# Editing a minibinder against a Paracoccus type III secretion protein

The target is a type III secretion protein from Paracoccus, possibly a single domain of it.

Target sequence: MMTSAVPADQTDDLHLLMATAILCGQRGVEAHLLPVFDSWALAYPRDALAGIGRGLYLLGQGDAESAFQTIRHAAENSLTRADQARDVLESLAADLPQYAG

The starting minibinder, with 69 residues and four helices: SKFFGLTFEEAAEIFAEIFDISEERARKFLESLIKKGMEELYEALFEFLAEVKKSGDIEKAKKRAKKLQ

Predicted complex (target, then binder):
Amino acid sequence: MMTSAVPADQTDDLHLLMATAILCGQRGVEAHLLPVFDSWALAYPRDALAGIGRGLYLLGQGDAESAFQTIRHAAENSLTRADQARDVLESLAADLPQYAG
Amino acid sequence: SKFFGLTFEEAAEIFAEIFDISEERARKFLESLIKKGMEELYEALFEFLAEVKKSGDIEKAKKRAKKLQ
């Protein structure tokens, strides 16, 4: 790549914001993070990361039903990172089988 | 001043290492969270960075961050 790849120092704000939101959101924080995940979905509508992030955030907020629905949808409908969404879904289903269906 | 036991500069240094970006870029990003009114996320991020510093497990944090980029 030129290559670098776009050098890591040039990663845009949305990518850093999304990564930050996912890392923090998994911890069950008070921050209202859905708008961050919505912004990613608008920019990258075929990428599962928004659904993964939203689902993990919702699980941390105690809404397991919505979490599973969101991650399942991402795994089924995304072109990129669908495999990651599936891996997350399988891990959660092992822990919370009542929502696996 | 300190937040969760970290100065702003310490937080920027740790963030930069985790995300493999320059310290200047990390400072700008942290400042942007405040400018956007995202104080709760800023607080959550500082808490996370403080835990990384305390545990010393920065390589685990870097691995997770790489998956998200």
């Amino acid at each position: 790549m030129m290559t670098s790849a776009v050098p890591a120092d040039q990663t845009d704000d949305l990518h850093l914001l999304m990564a930050t939101a996912i890392l923090c959101g998994q911890r069950g924080v008070e921050a209202h993070l859905l708008p961050v995940f919505d912004s990613w979905a608008l920019a990258y509508p075929r990428d599962a990361l928004a659904g993964i992030g939203r689902g993990l955030y919702l699980l941390g907020q105690g809404d397991a039903e919505s979490a599973f629905q969101t991650i399942r949808h991402a795994a089924e409908n995304s072109l990129t990172r669908a495999d990651q969404a599936r891996d997350v879904l399988e891990s959660l289903a092992a822990d919370l089988p009542q929502y696996a269906g | 001043s300190k937040f969760f036991g970290l100065t702003f500069e310490e937080a920027a240094e740790i963030f930069a290492e985790i995300f493999d970006i320059s310290e200047e870029r990390a400072r700008k990003f942290l400042e942007s969270l405040i400018k956007k009114g995202m104080e709760e996320l800023y607080e959550a991020l500082f808490e996370f960075l403080a835990e990384v510093k305390k545990s010393g497990d920065i390589e685990k944090a870097k691995k997770r961050a790489k998956k998200l980029q």

The site is mostly helical. Target Leu16, Leu17, Ala19, Thr20, Ile22, Leu23 and Cys24 form a largely hydrophobic surface, flanked by Asp13 and Arg27 and followed by a loop from Val29 to His32.

All structures and outcomes here are computed predictions, untested by experiment. Each step is compared with the working design, the best so far, and its edits carry forward only where stated.

## Step 1: L41Q and R64K

L41Q with R64K gives a predicted loss. Binder Leu41 contacts target Thr20, Cys24 and Leu33, whereas Gln41 misses Thr20. Binder Lys64 keeps target Leu23 and adds a hydrogen bond to Gln26, which may not compensate for placing a polar amide in hydrophobic surroundings.

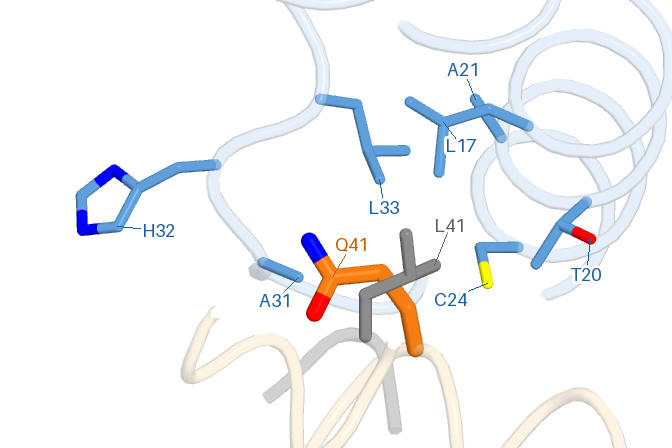
L41Q, with the old side chain gray, the new one orange and target residues blue, including Thr20, Cys24 and Leu33. In every panel, a dashed line is a polar contact in that particular model; the text counts only contacts that most of the models share.

## Step 2: L33R and E40Q

With L33R and E40Q, predicted binding is weaker. Binder Arg33 reaches target Asp13, where leucine only grazed Leu17. However, binder Gln40 loosens glutamate's contact with target Ala31, and binder Phe29 loses target Thr20. Either edit could be responsible.

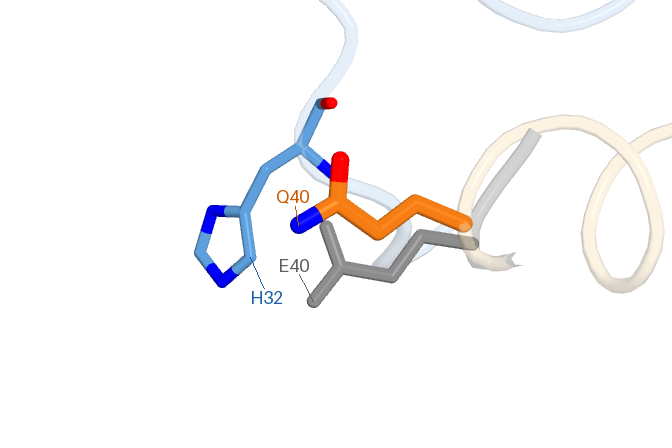
E40Q near target His32, with the old binder laid onto the new pose.

## Step 3: F15H

F15H brings a predicted gain and is kept. Like phenylalanine, binder His15 in helix 1 rests against target Leu16, but it also hydrogen-bonds to Thr20. A ring with polar nitrogens plausibly suits a hydroxyl set among leucines. Binder Arg25 and Glu40 also gain hydrogen bonds to the target backbone, at Asp12 and His32 respectively.

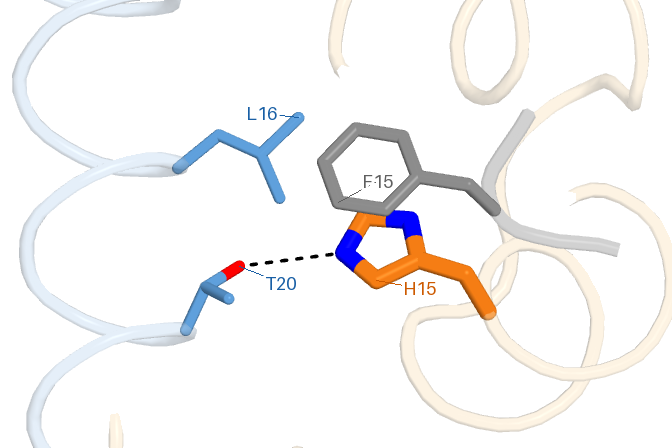
F15H with target Leu16 and Thr20.

## Step 4: L33M and A44I

L33M and A44I produce a large predicted loss. Binder Met33 has no stable target contact. In helix 3, binder Ile44 trades alanine's contact with target Val29 for Cys24 and His32, while binder Glu40 loses target Ala31 and its bond to the His32 backbone. The branched side chain may crowd this loop.

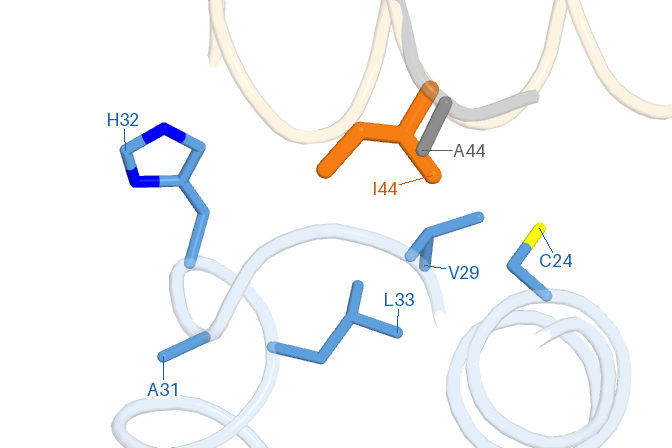
A44I with target Cys24, Val29 and His32.

## Step 5: L45I and E47Q

The design with L45I and E47Q is superior by the score, and both edits carry forward. Binder Ile45 meets target Thr20 and Cys24 as leucine did, and binder Gln47 drops a faint contact with target Arg27. These local changes explain little, although binder Arg25 gains hydrogen bonds to the target backbone at Gln10 and Thr11.

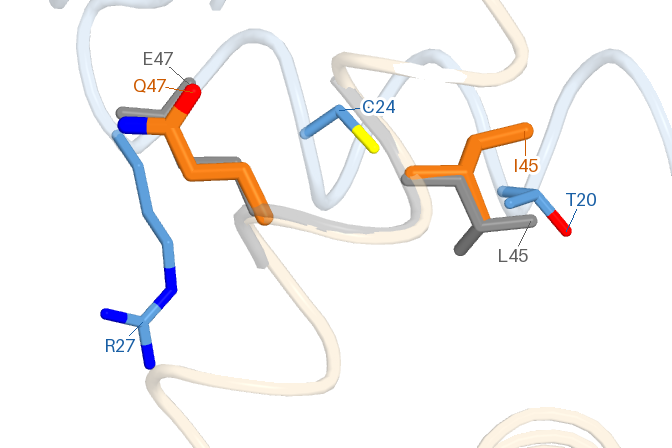
L45I and E47Q with target Thr20, Cys24 and Arg27.

## Step 6: F29M and E51I

F29M plus E51I weakens predicted binding. In helix 2, binder Phe29 spans target Leu16, Leu17 and Thr20, but methionine reaches only the leucines. Binder Ile51 replaces a salt bridge to target Arg27 with simple packing. The two effects cannot be separated here.

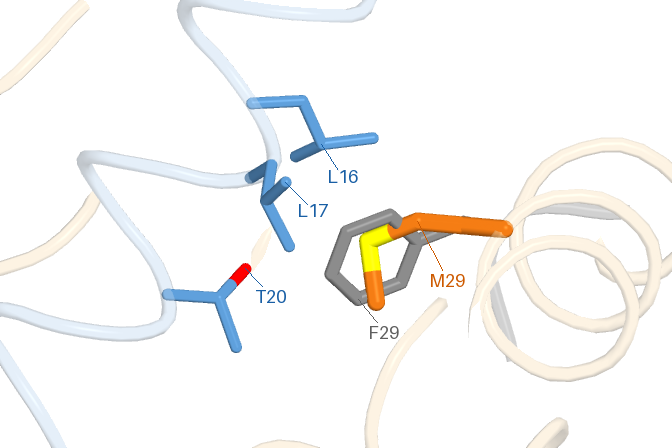
F29M with target Leu16, Leu17 and Thr20.

## Step 7: F19K and F29D

After F19K and F29D, predicted binding is far weaker. Binder Phe19 and Phe29 together cover target Leu16, Leu17, Ala19, Thr20 and Leu23. The variant cannot be placed reliably, so its contacts are unknown. Burying two charges against this surface would probably carry a heavy desolvation cost.

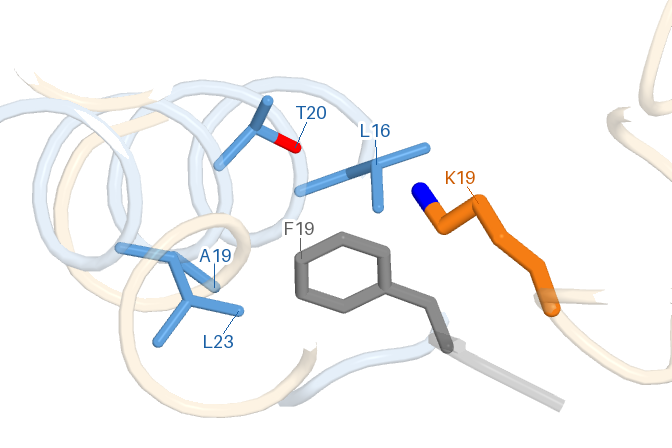
F19K laid onto the earlier design's pose, with target Leu16, Ala19, Thr20 and Leu23.

## Step 8: E40K and L68P

E40K with L68P is far inferior by the score. Binder Lys40 loses glutamate's hydrogen bonds to target His32. Binder Pro68 gives up leucine's contacts with target Ala19, Ile22 and Leu23, along with a backbone hydrogen bond to target His15. Proline may also distort the end of helix 4.

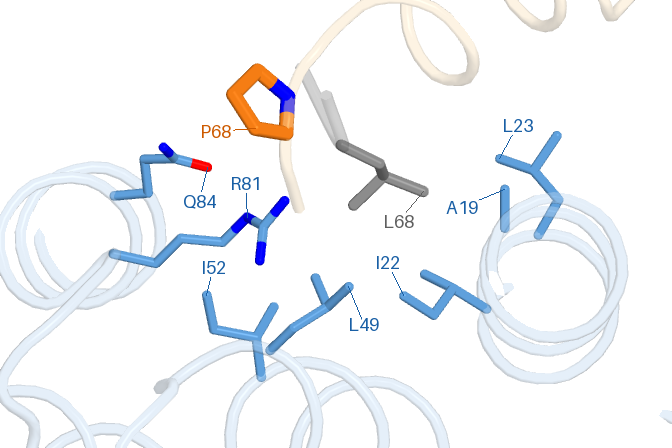
L68P with target Ala19, Ile22, Leu23 and Gln84.

## Step 9: S55K and A65M

S55K and A65M lead to a large predicted loss. Before and after, binder position 55 has no lasting target contact and position 65 only brushes target Leu23. Elsewhere, contacts with target Gln10 and Thr11 are lost and a salt bridge to Arg27 appears. The contacts do not explain so large an effect.

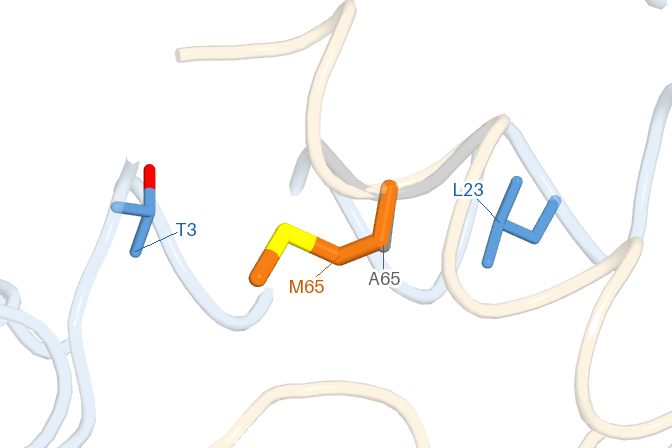
A65M with target Thr3 and Leu23.

## Step 10: F29Y and F48Y

Together, F29Y and F48Y make predicted binding much weaker. Both binder rings keep their target partners: Leu16, Leu17 and Thr20 for position 29, and Leu23, Cys24 and Arg27 for position 48. Neither new hydroxyl gains a hydrogen bond to the target, so burial of an unsatisfied polar group is a possible cause.

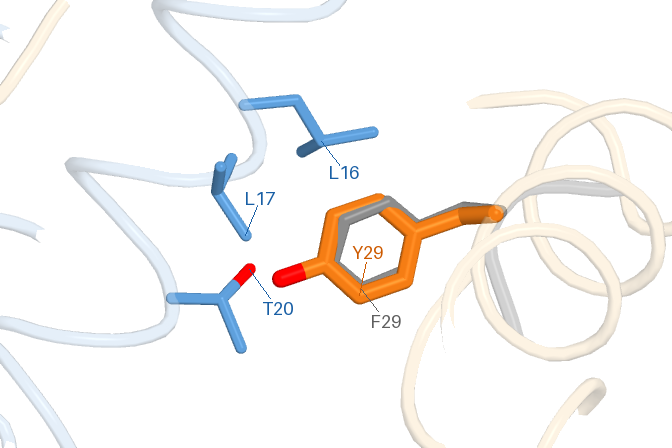
F29Y with target Leu16, Leu17 and Thr20.

## Step 11: I21T and A44N

For I21T with A44N, the predicted loss is large. The binder's loop residue Ile21 leans on target Leu16, a contact the smaller threonine loses. Binder Asn44 presses against target Ala31, which alanine only skimmed. Lost hydrophobic cover and added bulk beside the target loop could both contribute.

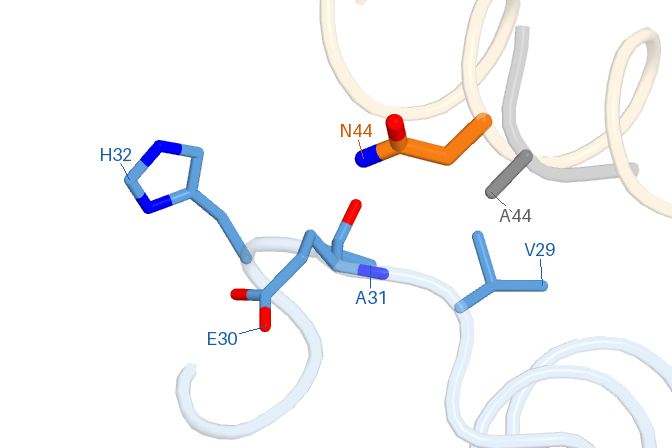
A44N with the target loop from Val29 to His32.

## Step 12: K67E and L68V

K67E and L68V leave predicted binding about the same, and are not kept. Binder Val68 retains target Ala19, Ile22 and the hydrogen bond to target His15, but loses Leu23. Binder Glu67 adds hydrogen bonds to target Gln84 and Ser91, perhaps offsetting the shorter side chain.

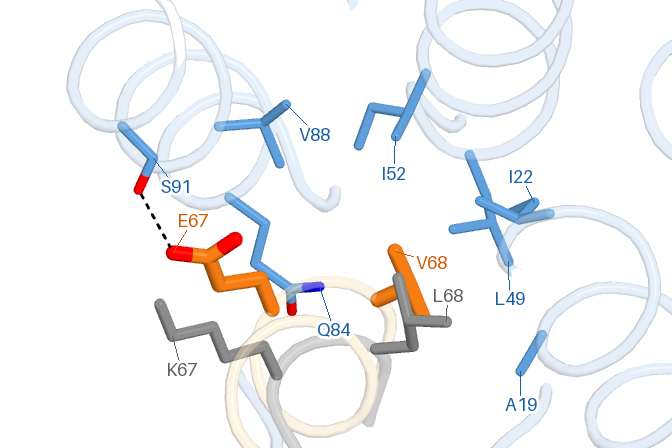
L68V and K67E with target Ala19, Ile22, Gln84 and Ser91.

## Step 13: A65R

A65R alone is inferior by the score. Like alanine, binder Arg65 makes only glancing contact with the target, and binder Gln69 loses target Gln10. That contact also vanishes in the variant containing A65M, suggesting that long side chains here disturb the binder's C-terminal end.

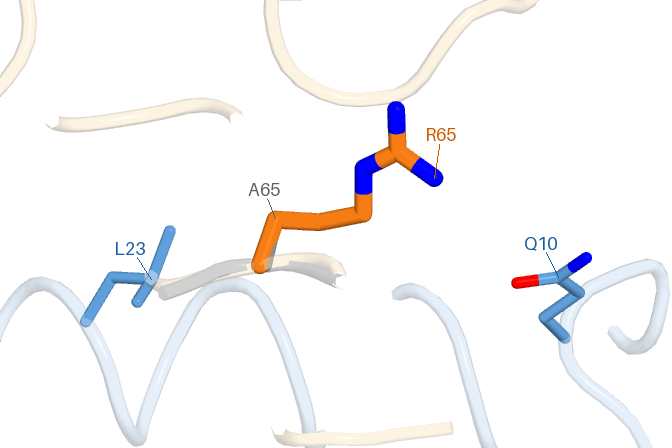
A65R with target Gln10 and Leu23.

## Step 14: A44G and E51L

A44G and E51L yield a predicted gain, and both enter the working design. Binder Gly44, like alanine, hardly meets the target, while binder Leu51 lies against target Arg27 in place of the salt bridge. Binder Leu41, Gln47 and Arg64 gain target Val36, Val29 and Gln26 respectively. Less bulk at position 44 may let helix 3 settle differently, but neither edit is tested alone.

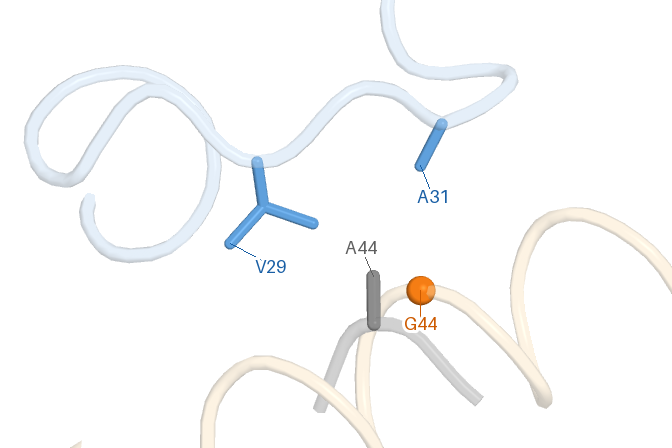
A44G with target Val29 and Ala31.

## Step 15: E40D and L41V

E40D with L41V is about level by the score, so the working design stands. Binder Asp40 adds target Ala31 and hydrogen bonds to His32, while binder Val41 loosens leucine's contact with target Val36. The effects may cancel.

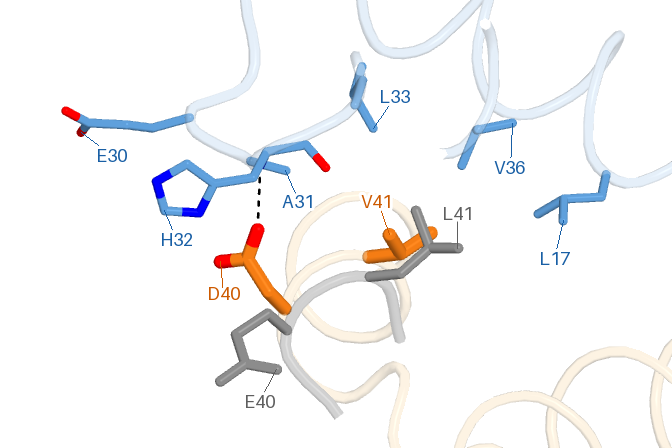
E40D and L41V with target Ala31, His32 and Val36.

## Step 16: L33I

L33I makes no appreciable difference to predicted binding and is set aside. Either isomer at binder position 33 only grazes target Leu17, as fits a conservative edit at the interface's edge.

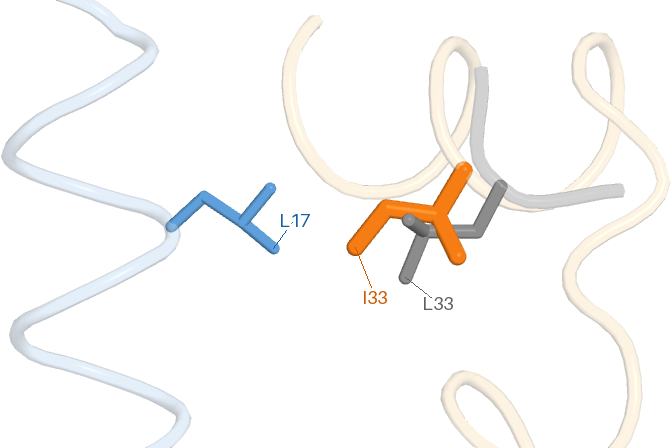
L33I with target Leu17.

## Step 17: R25Q and F29L

Combining R25Q and F29L gives weaker predicted binding. Neutral binder Gln25 loses arginine's salt bridge to target Asp13 and its hydrogen bond to the Asp12 backbone. Binder Leu29, like methionine earlier, misses target Thr20. Either change could account for the loss.

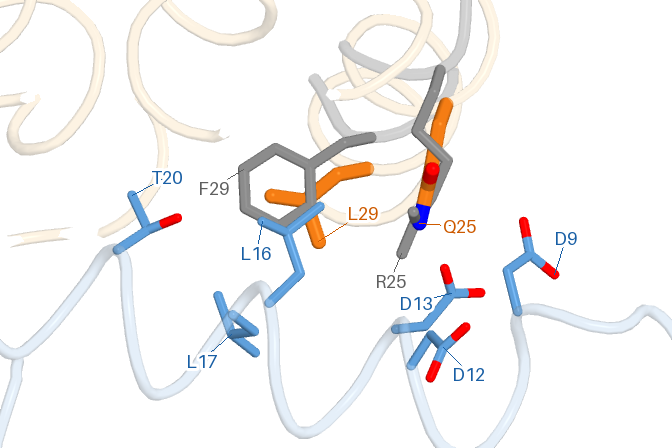
F29L and R25Q with target Asp12, Asp13, Leu16, Leu17 and Thr20.

## Step 18: F48W

With F48W, predicted binding is essentially unchanged, and phenylalanine stays. Binder Trp48 keeps target Leu23, Cys24 and Arg27 and adds Thr20 and Val29. There appears to be room for a larger ring, but extra contact need not bring a predicted gain.

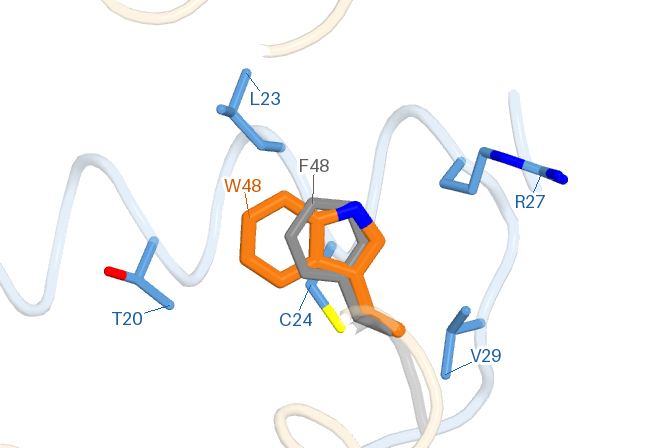
F48W with target Thr20, Leu23, Cys24, Arg27 and Val29.

## Step 19: I18L and E40F

I18L and E40F result in a predicted loss. Binder Leu18 gives up a marginal contact with target Leu23. Binder Phe40 still sits against target His32, but a nonpolar ring may suit that spot less well than a carboxylate. The contacts leave the cause uncertain.

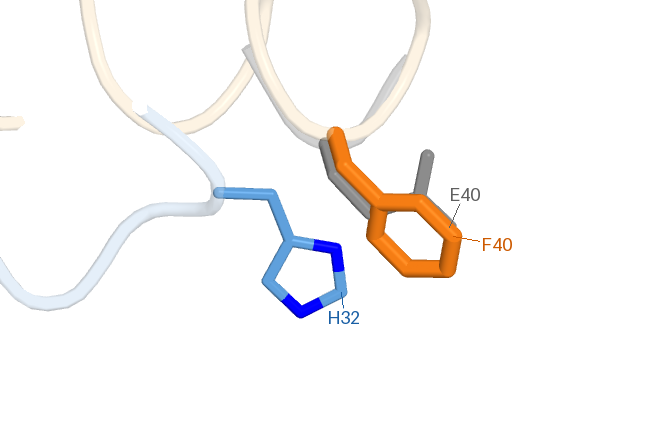
E40F with target His32.

## The resulting design

The best design overall comes from step 14 and carries F15H, A44G, L45I, E47Q and E51L. Its predicted binding is far stronger than the starting design's, and its interface is modelled with confidence.

Final sequence: SKFFGLTFEEAAEIHAEIFDISEERARKFLESLIKKGMEELYEGIFQFLALVKKSGDIEKAKKRAKKLQ

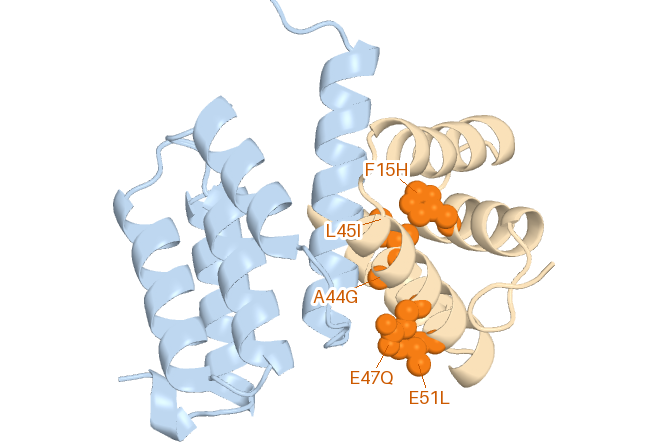
The final complex, with the target pale blue, the binder pale orange and side chains that differ from the start as orange spheres.

## What this target wants from a binder

The predictions favor hydrophobic cover from target Leu16 to Cys24, supplied by binder Phe19, Ile21, Phe29, Ile45, Phe48 and Leu68, with tryptophan tolerated at position 48. Binder Leu41 and Leu51 extend this cover to target Val36 and Arg27.

They also favor polar groups with specific partners. Binder His15, bonded to target Thr20, is the only predicted gain isolated to one edit. Paired edits suggest keeping binder Arg25 opposite target Asp13, and an acidic residue at binder position 40 beside target His32. Binder positions 44 and 65 fare best when small.

The predictions argue against charges at binder positions 19 and 29, tyrosines at 29 and 48 together, polar replacements at 21 and 41, and proline at 68. Each of these warnings comes from paired edits, so the share of any one residue remains uncertain.